# Side-chain swaps in an antibody Fv against an Alicyclobacillus PepSY domain

A surface that mixes charges, amides and exposed backbone with hydrophobic side chains poses a chemical problem. A binder must cover the nonpolar parts while replacing the hydrogen bonds to water that the polar parts give up. Here that surface belongs to a PepSY domain-containing protein from Alicyclobacillus, possibly a single domain of it, and the binder is an antibody Fv. All structures and binding effects below are computed, and none has been measured.

Target sequence: MNSSVQVSREALRAAFLASREAYTKKLQKYAKCSPSEAKKVIESAHPNMKIDNLELRNIRTNLVYMATAENDDNRFLVVIDAGNAKVLLDRPLPTHHERVFAGG

Starting design: VH: DVQLQESGPGLVKPSQSLSLTCTVTGYSITSTIYWNWIRQFPGNELEWMGYIFYSGSTLYNPSLKSRISITRDTSKNQFFLQLNPVTTEDTATYYCARRDPSGEIDHYWGQGTLVTVSA VL: DIKMTQSPSLMSASPGEKVTMTCSASSSISYVYWYQQKPRSSPKPWIYLTSSLASGVPARFSGSGSGTSYSLTISSMEAEDAATYYCQQRSGSSYTFGAGTKLEIK

Computed backbone of the complex, before any changes:
Amino acid sequence: MNSSVQVSREALRAAFLASREAYTKKLQKYAKCSPSEAKKVIESAHPNMKIDNLELRNIRTNLVYMATAENDDNRFLVVIDAGNAKVLLDRPLPTHHERVFAGG
Amino acid sequence: DVQLQESGPGLVKPSQSLSLTCTVTGYSITSTIYWNWIRQFPGNELEWMGYIFYSGSTLYNPSLKSRISITRDTSKNQFFLQLNPVTTEDTATYYCARRDPSGEIDHYWGQGTLVTVSA
Amino acid sequence: DIKMTQSPSLMSASPGEKVTMTCSASSSISYVYWYQQKPRSSPKPWIYLTSSLASGVPARFSGSGSGTSYSLTISSMEAEDAATYYCQQRSGSSYTFGAGTKLEIK
């Protein structure tokens, strides 16, 4: 038989999230704009929407902030240049309702 | 120094297609900016129609979704509105406008072009 | 869709009077935008993000509000302020304008 040690799905998820948080903190020292500055640009692009999951990420050596802006009717993926705070990507996404129906 | 200018036919027949051009000078439409169409009806009511983002992605007013298309030609620094089919209720002054979310105070509007939809 | 209701539809003010006009949203929002329009001209951005003045807007203008209730105030009316003022909200693909308040000089 295999290993006598089992790890719950909750424990694996928590370890994954903690590792992502530690990595994000290390990237922050290379960003030229702050998370609050990036959030302000997203709020200006999509006012009156909830901003979720704002995260600093390194994508192919491009340091960016990534977030979603959403309400009941619309959802957008927004990517902000961490160097100059410009909007690099703004893409409509299916809402959670639309995604549930499409996914089946 | 940024200028936007609307152009196109001023008269369109019902059931046909309305096509307008916004010509942008002094600024590249491939910069990180939202390029909008807005119209104003004869009673002065304003309606946002949609935008094209510099990357080419679009967002439309749901009330127009089945009839509207916004496109661009980056080599000519122009973006376009197509509304098909039109009715007399589409008679309005049509404006193009620039929106920069990182600098909100740089809103530039064209002077507007009147489009009359009449048999 | 969030409906924006402006009040009053028409008002007059003498030079030097304080002017306040209102814009009500059909559901709670955080930000509104104001435009000034004079005859035969395009709308001009006037106030953005509820309270920030656009470039070139005189300091006698201010914007305030929260939730469903927003206002534009002119501390001391001047003749050049006679115009129609529109409020707007932007939420997703729902960009809606109020019907406007026409402000005339007495």

Binder residues carry H: for the heavy chain or L: for the light chain, and target residues have no prefix. Numbering is sequential along each chain and follows no antibody scheme.

In the starting model, the heavy chain covers the helix bearing S44 and A45, the loop-to-strand stretch from K86 to D90, and F76. The light chain meets the loop at P47 and N48 and reaches N74. Each mutant is made from the best design so far and compared with it.

## CDR-L3 and CDR-H2 around N71, N74 and F76

The L:S93N mutant looks, in the prediction, like neither a better nor a worse binder than the starting design. This CDR-L3 serine hydrogen-bonds to N74 through both backbone and side chain. Asparagine keeps the backbone bond and packs against N74 in place of the other, while H:F53 gains contact with L88. The changes may roughly cancel, and serine stays.

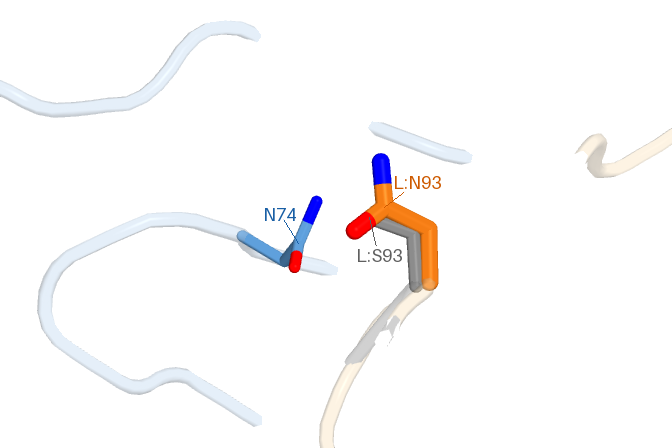
L:S93N beside N74, with the old side chain in gray, the new one in orange and the target in blue. These views use one predicted model apiece and draw its polar contacts as dashes; the discussion ignores those that don't recur across predictions.

L:S91N, also in CDR-L3, produces looser predicted binding than the best design so far. Serine only grazes P47, N48, N71 and N74, whereas asparagine packs against N48 and hydrogen-bonds to N71. Added contact is therefore no guarantee of a gain. The larger amide may crowd this spot or cost more to strip of water than it recovers, and the swap is dropped.

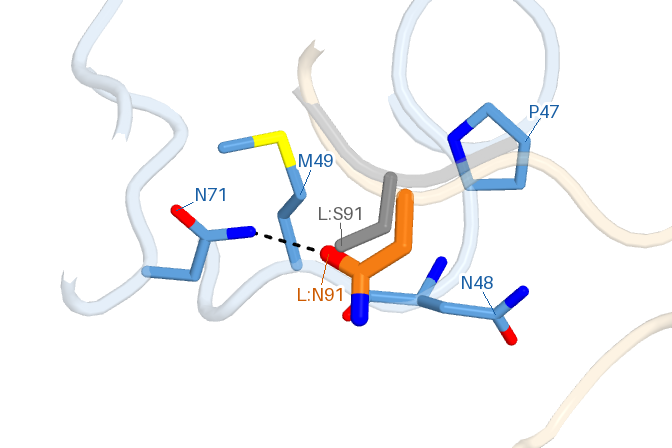
L:S91N with P47, N48, M49 and N71.

Once H:L59Q is made, the predicted interaction with the target is severely undermined. The CDR-H2 leucine rests on the ring of F76, a good match of nonpolar surfaces. The mutant cannot be placed reliably on the target, so its contacts are unknown, but a polar amide is plausibly a poor cover for that ring. Leucine is retained.

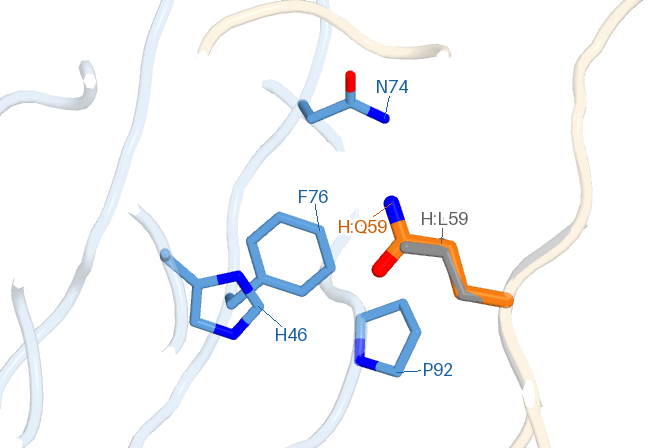
H:L59Q laid onto the earlier design's pose, with H46, N74, F76 and P92.

## CDR-H1 and the floor of CDR-L3

With H:I29D, the binder is predicted to bind the target more tightly. Neither isoleucine nor aspartate at this CDR-H1 position makes lasting contact with the target, and elsewhere H:Y54 loses its packing on L88. The contacts do not explain the gain, although a change in loop shape or overall charge is possible. This mutant becomes the best design so far, and H:D29 is carried forward.

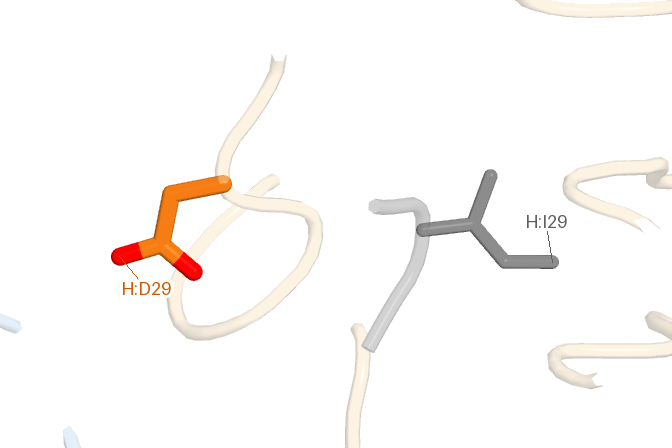
H:I29D, with the old binder laid onto the new pose and no target residue close enough to draw.

According to the prediction, L:R90K makes the binder no better or worse at holding the target. In CDR-L3, arginine and lysine both pack on P47 and make a backbone hydrogen bond with N48. Both offer a long aliphatic stem, which suggests that the guanidinium tip of arginine adds little. Arginine stays.

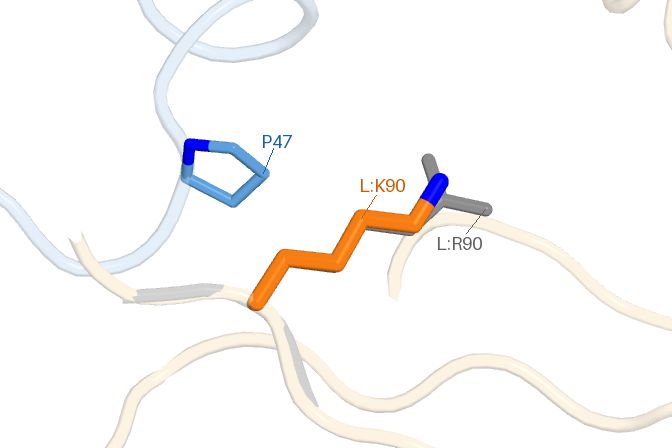
L:R90K next to P47.

H:T32I probably impairs binding severely, going by the model. The CDR-H1 threonine packs against K86 and V87, and with isoleucine no dependable complex emerges. Isoleucine keeps the branched shape but is larger and lacks the hydroxyl, so it may hold the loop away from the target. The swap is discarded.

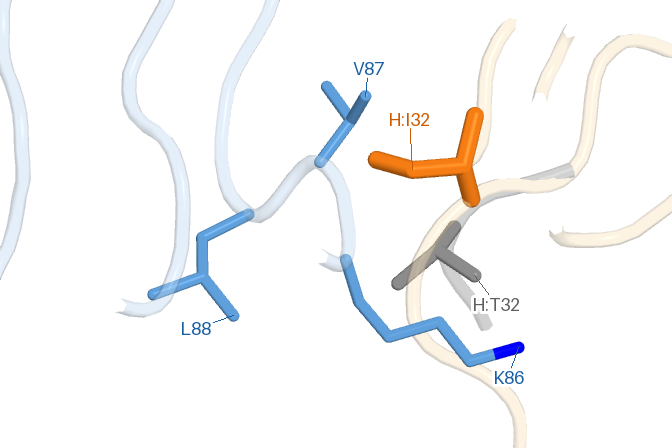
H:T32I laid onto the earlier design's pose, with K86, V87 and L88.

The H:S31T mutant is expected to bind about as well as the best design so far. Neither residue engages the target consistently from this neighbouring CDR-H1 position, so the added methyl group seems to have nothing to act on. The swap is not kept.

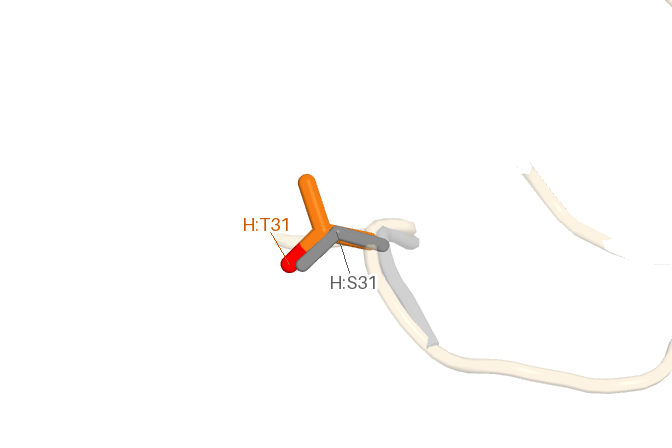
H:S31T, with no target residue close enough to draw.

## The helix, the D90 strand and the N48 loop

Together, H:S57T, H:S102K, L:S91G and L:S93N produce much looser predicted binding. In CDR-H2, H:T57 keeps the hydrogen bond to the D90 backbone and adds packing on F76 and P92. In CDR-H3, H:K102 still touches V41 but leaves K86 for A85 and a hydrogen bond to the N84 backbone, bringing a positive charge near the target's lysine.

On the light chain, L:G91 no longer grazes N71, and L:N93 bonds to D73 and N74 without the earlier backbone bond. L:R90 also loses its backbone bond to N48. Charge repulsion or a slacker CDR-L3 could contribute, but no single swap can be blamed, and all are dropped.

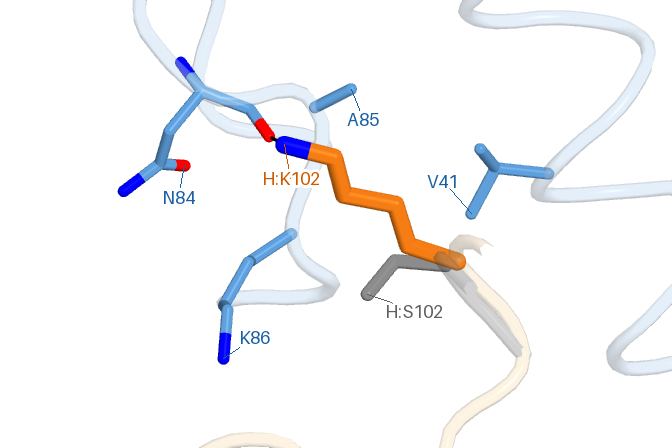
H:S102K with V41, N84, A85 and K86.

Once H:T32G, H:R99W, L:S30N and L:S91Y are made together, the modelled interaction is weakened. H:G32 gives up the packing on K86 and V87 and only brushes V87. In CDR-H3, H:R99 hydrogen-bonds to the backbone of S44 and A45, where the helix ends, and tryptophan replaces those bonds with packing. L:N30 in CDR-L1 keeps the backbone bond to N48, while L:Y91 presses on N48 and N71. Leaving helix-end carbonyls without a donor may be costly, but the effects cannot be separated here. The combination is set aside.

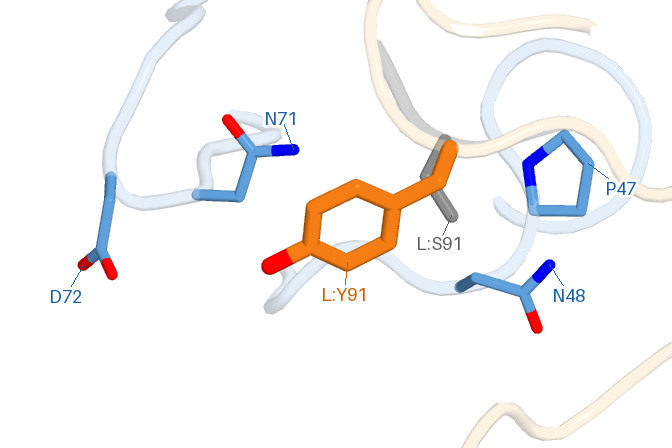
L:S91Y with P47, N48, N71 and D72.

With H:Y34H, the binder appears in the model to bind far less tightly. The CDR-H1 tyrosine spans helix and strand, packing on A45 and D90 and hydrogen-bonding to D90. Histidine keeps a hydrogen bond but loses the packing. H:S57 also loses its bond to the D90 backbone, and H:P101 loses both its bond to S44 and its packing there. The larger ring seems to support the contacts around it, so tyrosine remains.

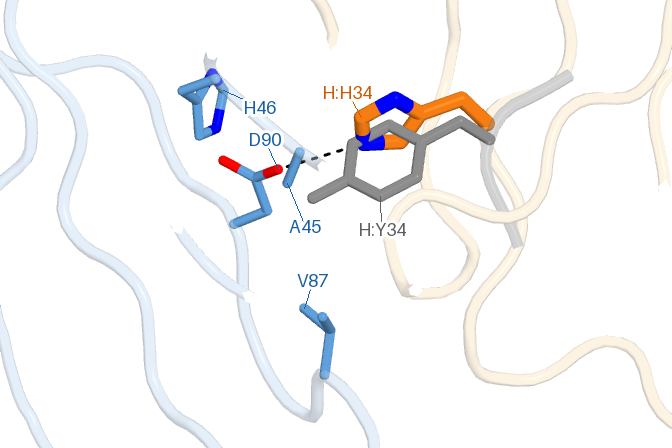
H:Y34H with A45, H46, V87 and D90.

According to the prediction, L:S91Y alone makes the binder much worse at holding the target. Serine sits lightly against P47, N48 and N71, and this tyrosine mutant yields no trustworthy placement. Taken with the asparagine result, this suggests little room for a larger side chain. The milder loss in the earlier combination hints that another swap there offsets the damage. Serine is kept.

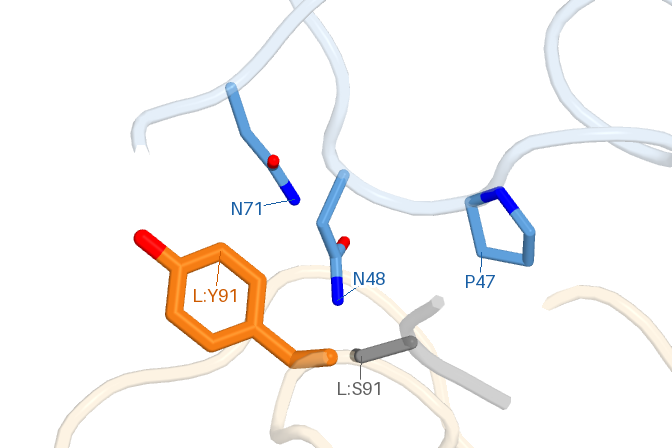
L:S91Y with P47, N48 and N71.

The combination of H:S57R, H:T58P, H:D100N and L:S93E probably impairs binding greatly, as modelled. Beforehand, H:S57 bonds to the D90 backbone, H:T58 skims P92, H:D100 in CDR-H3 forms a salt bridge with K86, and L:S93 bonds to N74. The mutant has no reliable bound arrangement. Asparagine removes the salt bridge's negative charge, proline may distort CDR-H2, and long charged side chains replace compact serines. Any of these could be responsible, and none is carried forward.

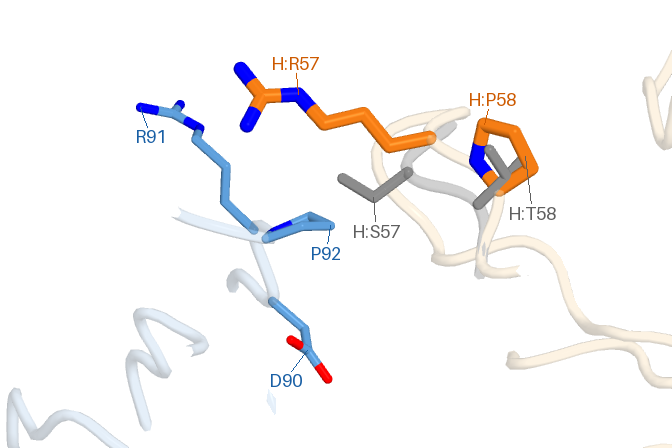
H:S57R and H:T58P laid onto the earlier design's pose, with D90, R91 and P92.

## CDR-H1, CDR-H2 and the light-chain rim

The H:T32G mutant looks, by computation, like a better binder than the best design so far. Threonine packs on K86 and V87, whereas glycine makes only glancing contact with V87. Since isoleucine here is strongly disfavored, the likely reading is that a side chain gets in the way, or that glycine lets the loop take a more suitable shape. The earlier combination containing this swap evidently masks its benefit. H:G32 joins H:D29 in the new best design so far.

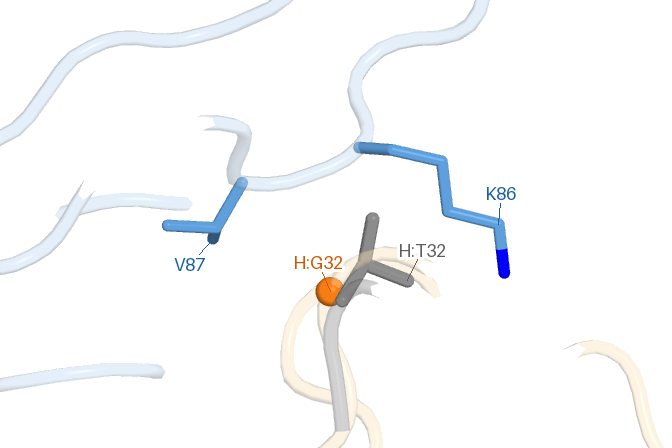
H:T32G with K86 and V87.

L:R90K, made on this updated design, produces equivalent predicted binding. Lysine again reproduces the packing on P47 and the backbone bond to N48. The two residues appear interchangeable in both backgrounds, and arginine is left in place.

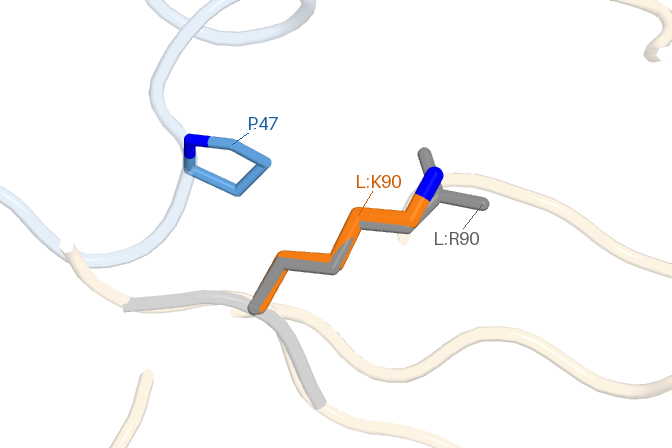
L:R90K alongside P47.

Once H:Y34K, H:I105Y, L:I29Y and L:Y31E are made, the computed interaction is badly undermined. H:Y34 had held A45 and D90, while H:I105 in CDR-H3 had no regular target contact. In CDR-L1, L:I29 had packed on N48, and L:Y31 had packed on P47 and bonded to E43 and, through backbone, to N48. The model cannot settle on a complex for the mutant. Two contacting rings are gone and a glutamate may now face E43, either of which could hurt, though neither is isolated. The set is dropped.

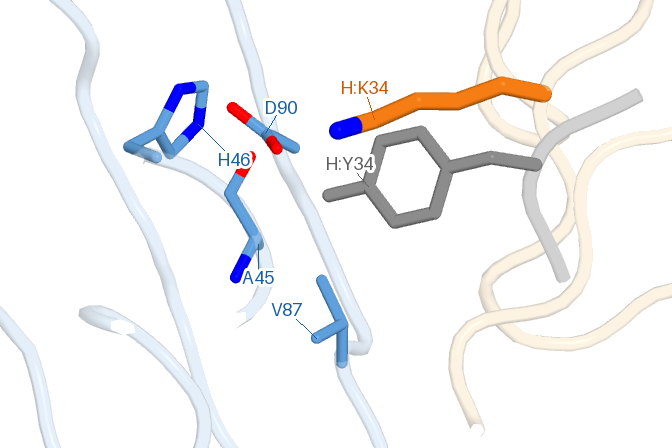
H:Y34K with A45, H46, V87 and D90.

With H:S31T, H:Y54F, L:I29L and L:S52N, the binder is expected to bind the target more tightly. H:T31 packs on K86, which serine only grazes in the preceding design. H:F54 in CDR-H2 packs on L88, a natural nonpolar partner, where tyrosine no longer had a stable contact. L:L29 maintains the packing on N48, and position L:52 in CDR-L2 stays out of steady contact.

H:G32 also gains a backbone-to-backbone hydrogen bond with V87, suggesting a closer fit along K86 to L88. H:S31T was neutral on the earlier design bearing H:T32, so any benefit from it may depend on its neighbours. No swap can be credited individually, and all four are kept.

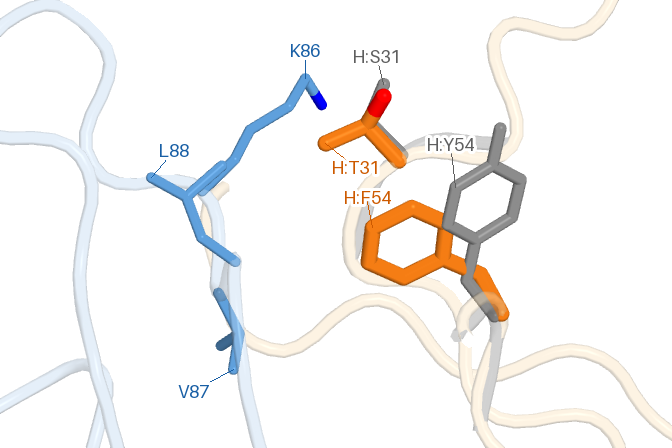
H:S31T and H:Y54F with K86, V87 and L88.

## The interface as a whole

The best design overall carries H:I29D, H:S31T, H:T32G, H:Y54F, L:I29L and L:S52N. It is predicted to bind far better than the starting design, and its interface is modelled with confidence.

Final design: VH: DVQLQESGPGLVKPSQSLSLTCTVTGYSDTTGIYWNWIRQFPGNELEWMGYIFFSGSTLYNPSLKSRISITRDTSKNQFFLQLNPVTTEDTATYYCARRDPSGEIDHYWGQGTLVTVSA VL: DIKMTQSPSLMSASPGEKVTMTCSASSSLSYVYWYQQKPRSSPKPWIYLTSNLASGVPARFSGSGSGTSYSLTISSMEAEDAATYYCQQRSGSSYTFGAGTKLEIK

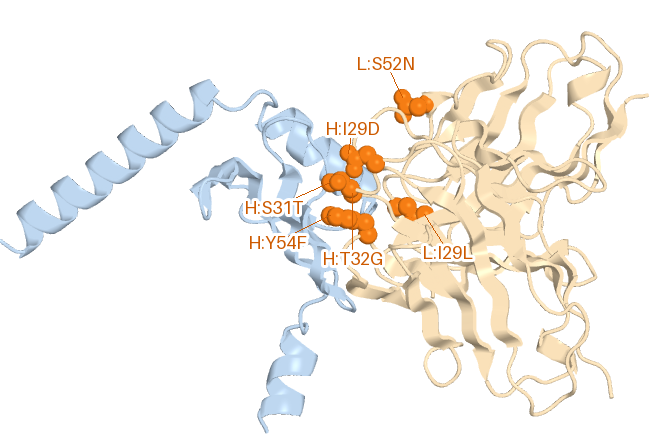
The whole final complex, with the target in pale blue, the binder in pale orange and side chains that differ from the start as orange spheres.

The predictions favor tyrosine at H:34 to span A45 and D90, and a hydrophobic residue such as leucine at H:59 to cover F76. They favor glycine at H:32, whose backbone bonds to V87 in the final model, and small serine at L:91. Aspartate at H:29 helps for reasons the contacts do not reveal.

Other features belong to the favored design but are not tested singly. H:F53 and H:F54 cover the stretch from V87 to D90, and H:S57 bonds to the D90 backbone. H:R99 bonds to the helix end, where H:P101 packs. H:D100 supplies a negative charge for K86, flanked by H:T31 and H:S102. L:Y31 and L:Y33 lay rings against P47, while L:L29 and L:S30 engage N48. Some latitude exists at L:90, which accepts arginine or lysine, and at L:93, which accepts serine or asparagine.

The predictions disfavor added bulk at H:32 or L:91, a polar amide at H:59 and a smaller ring at H:34. They favor covering this target's hydrophobic patches while staying compact beside the V87 and N48 loops, even where a larger side chain would touch more of the surface.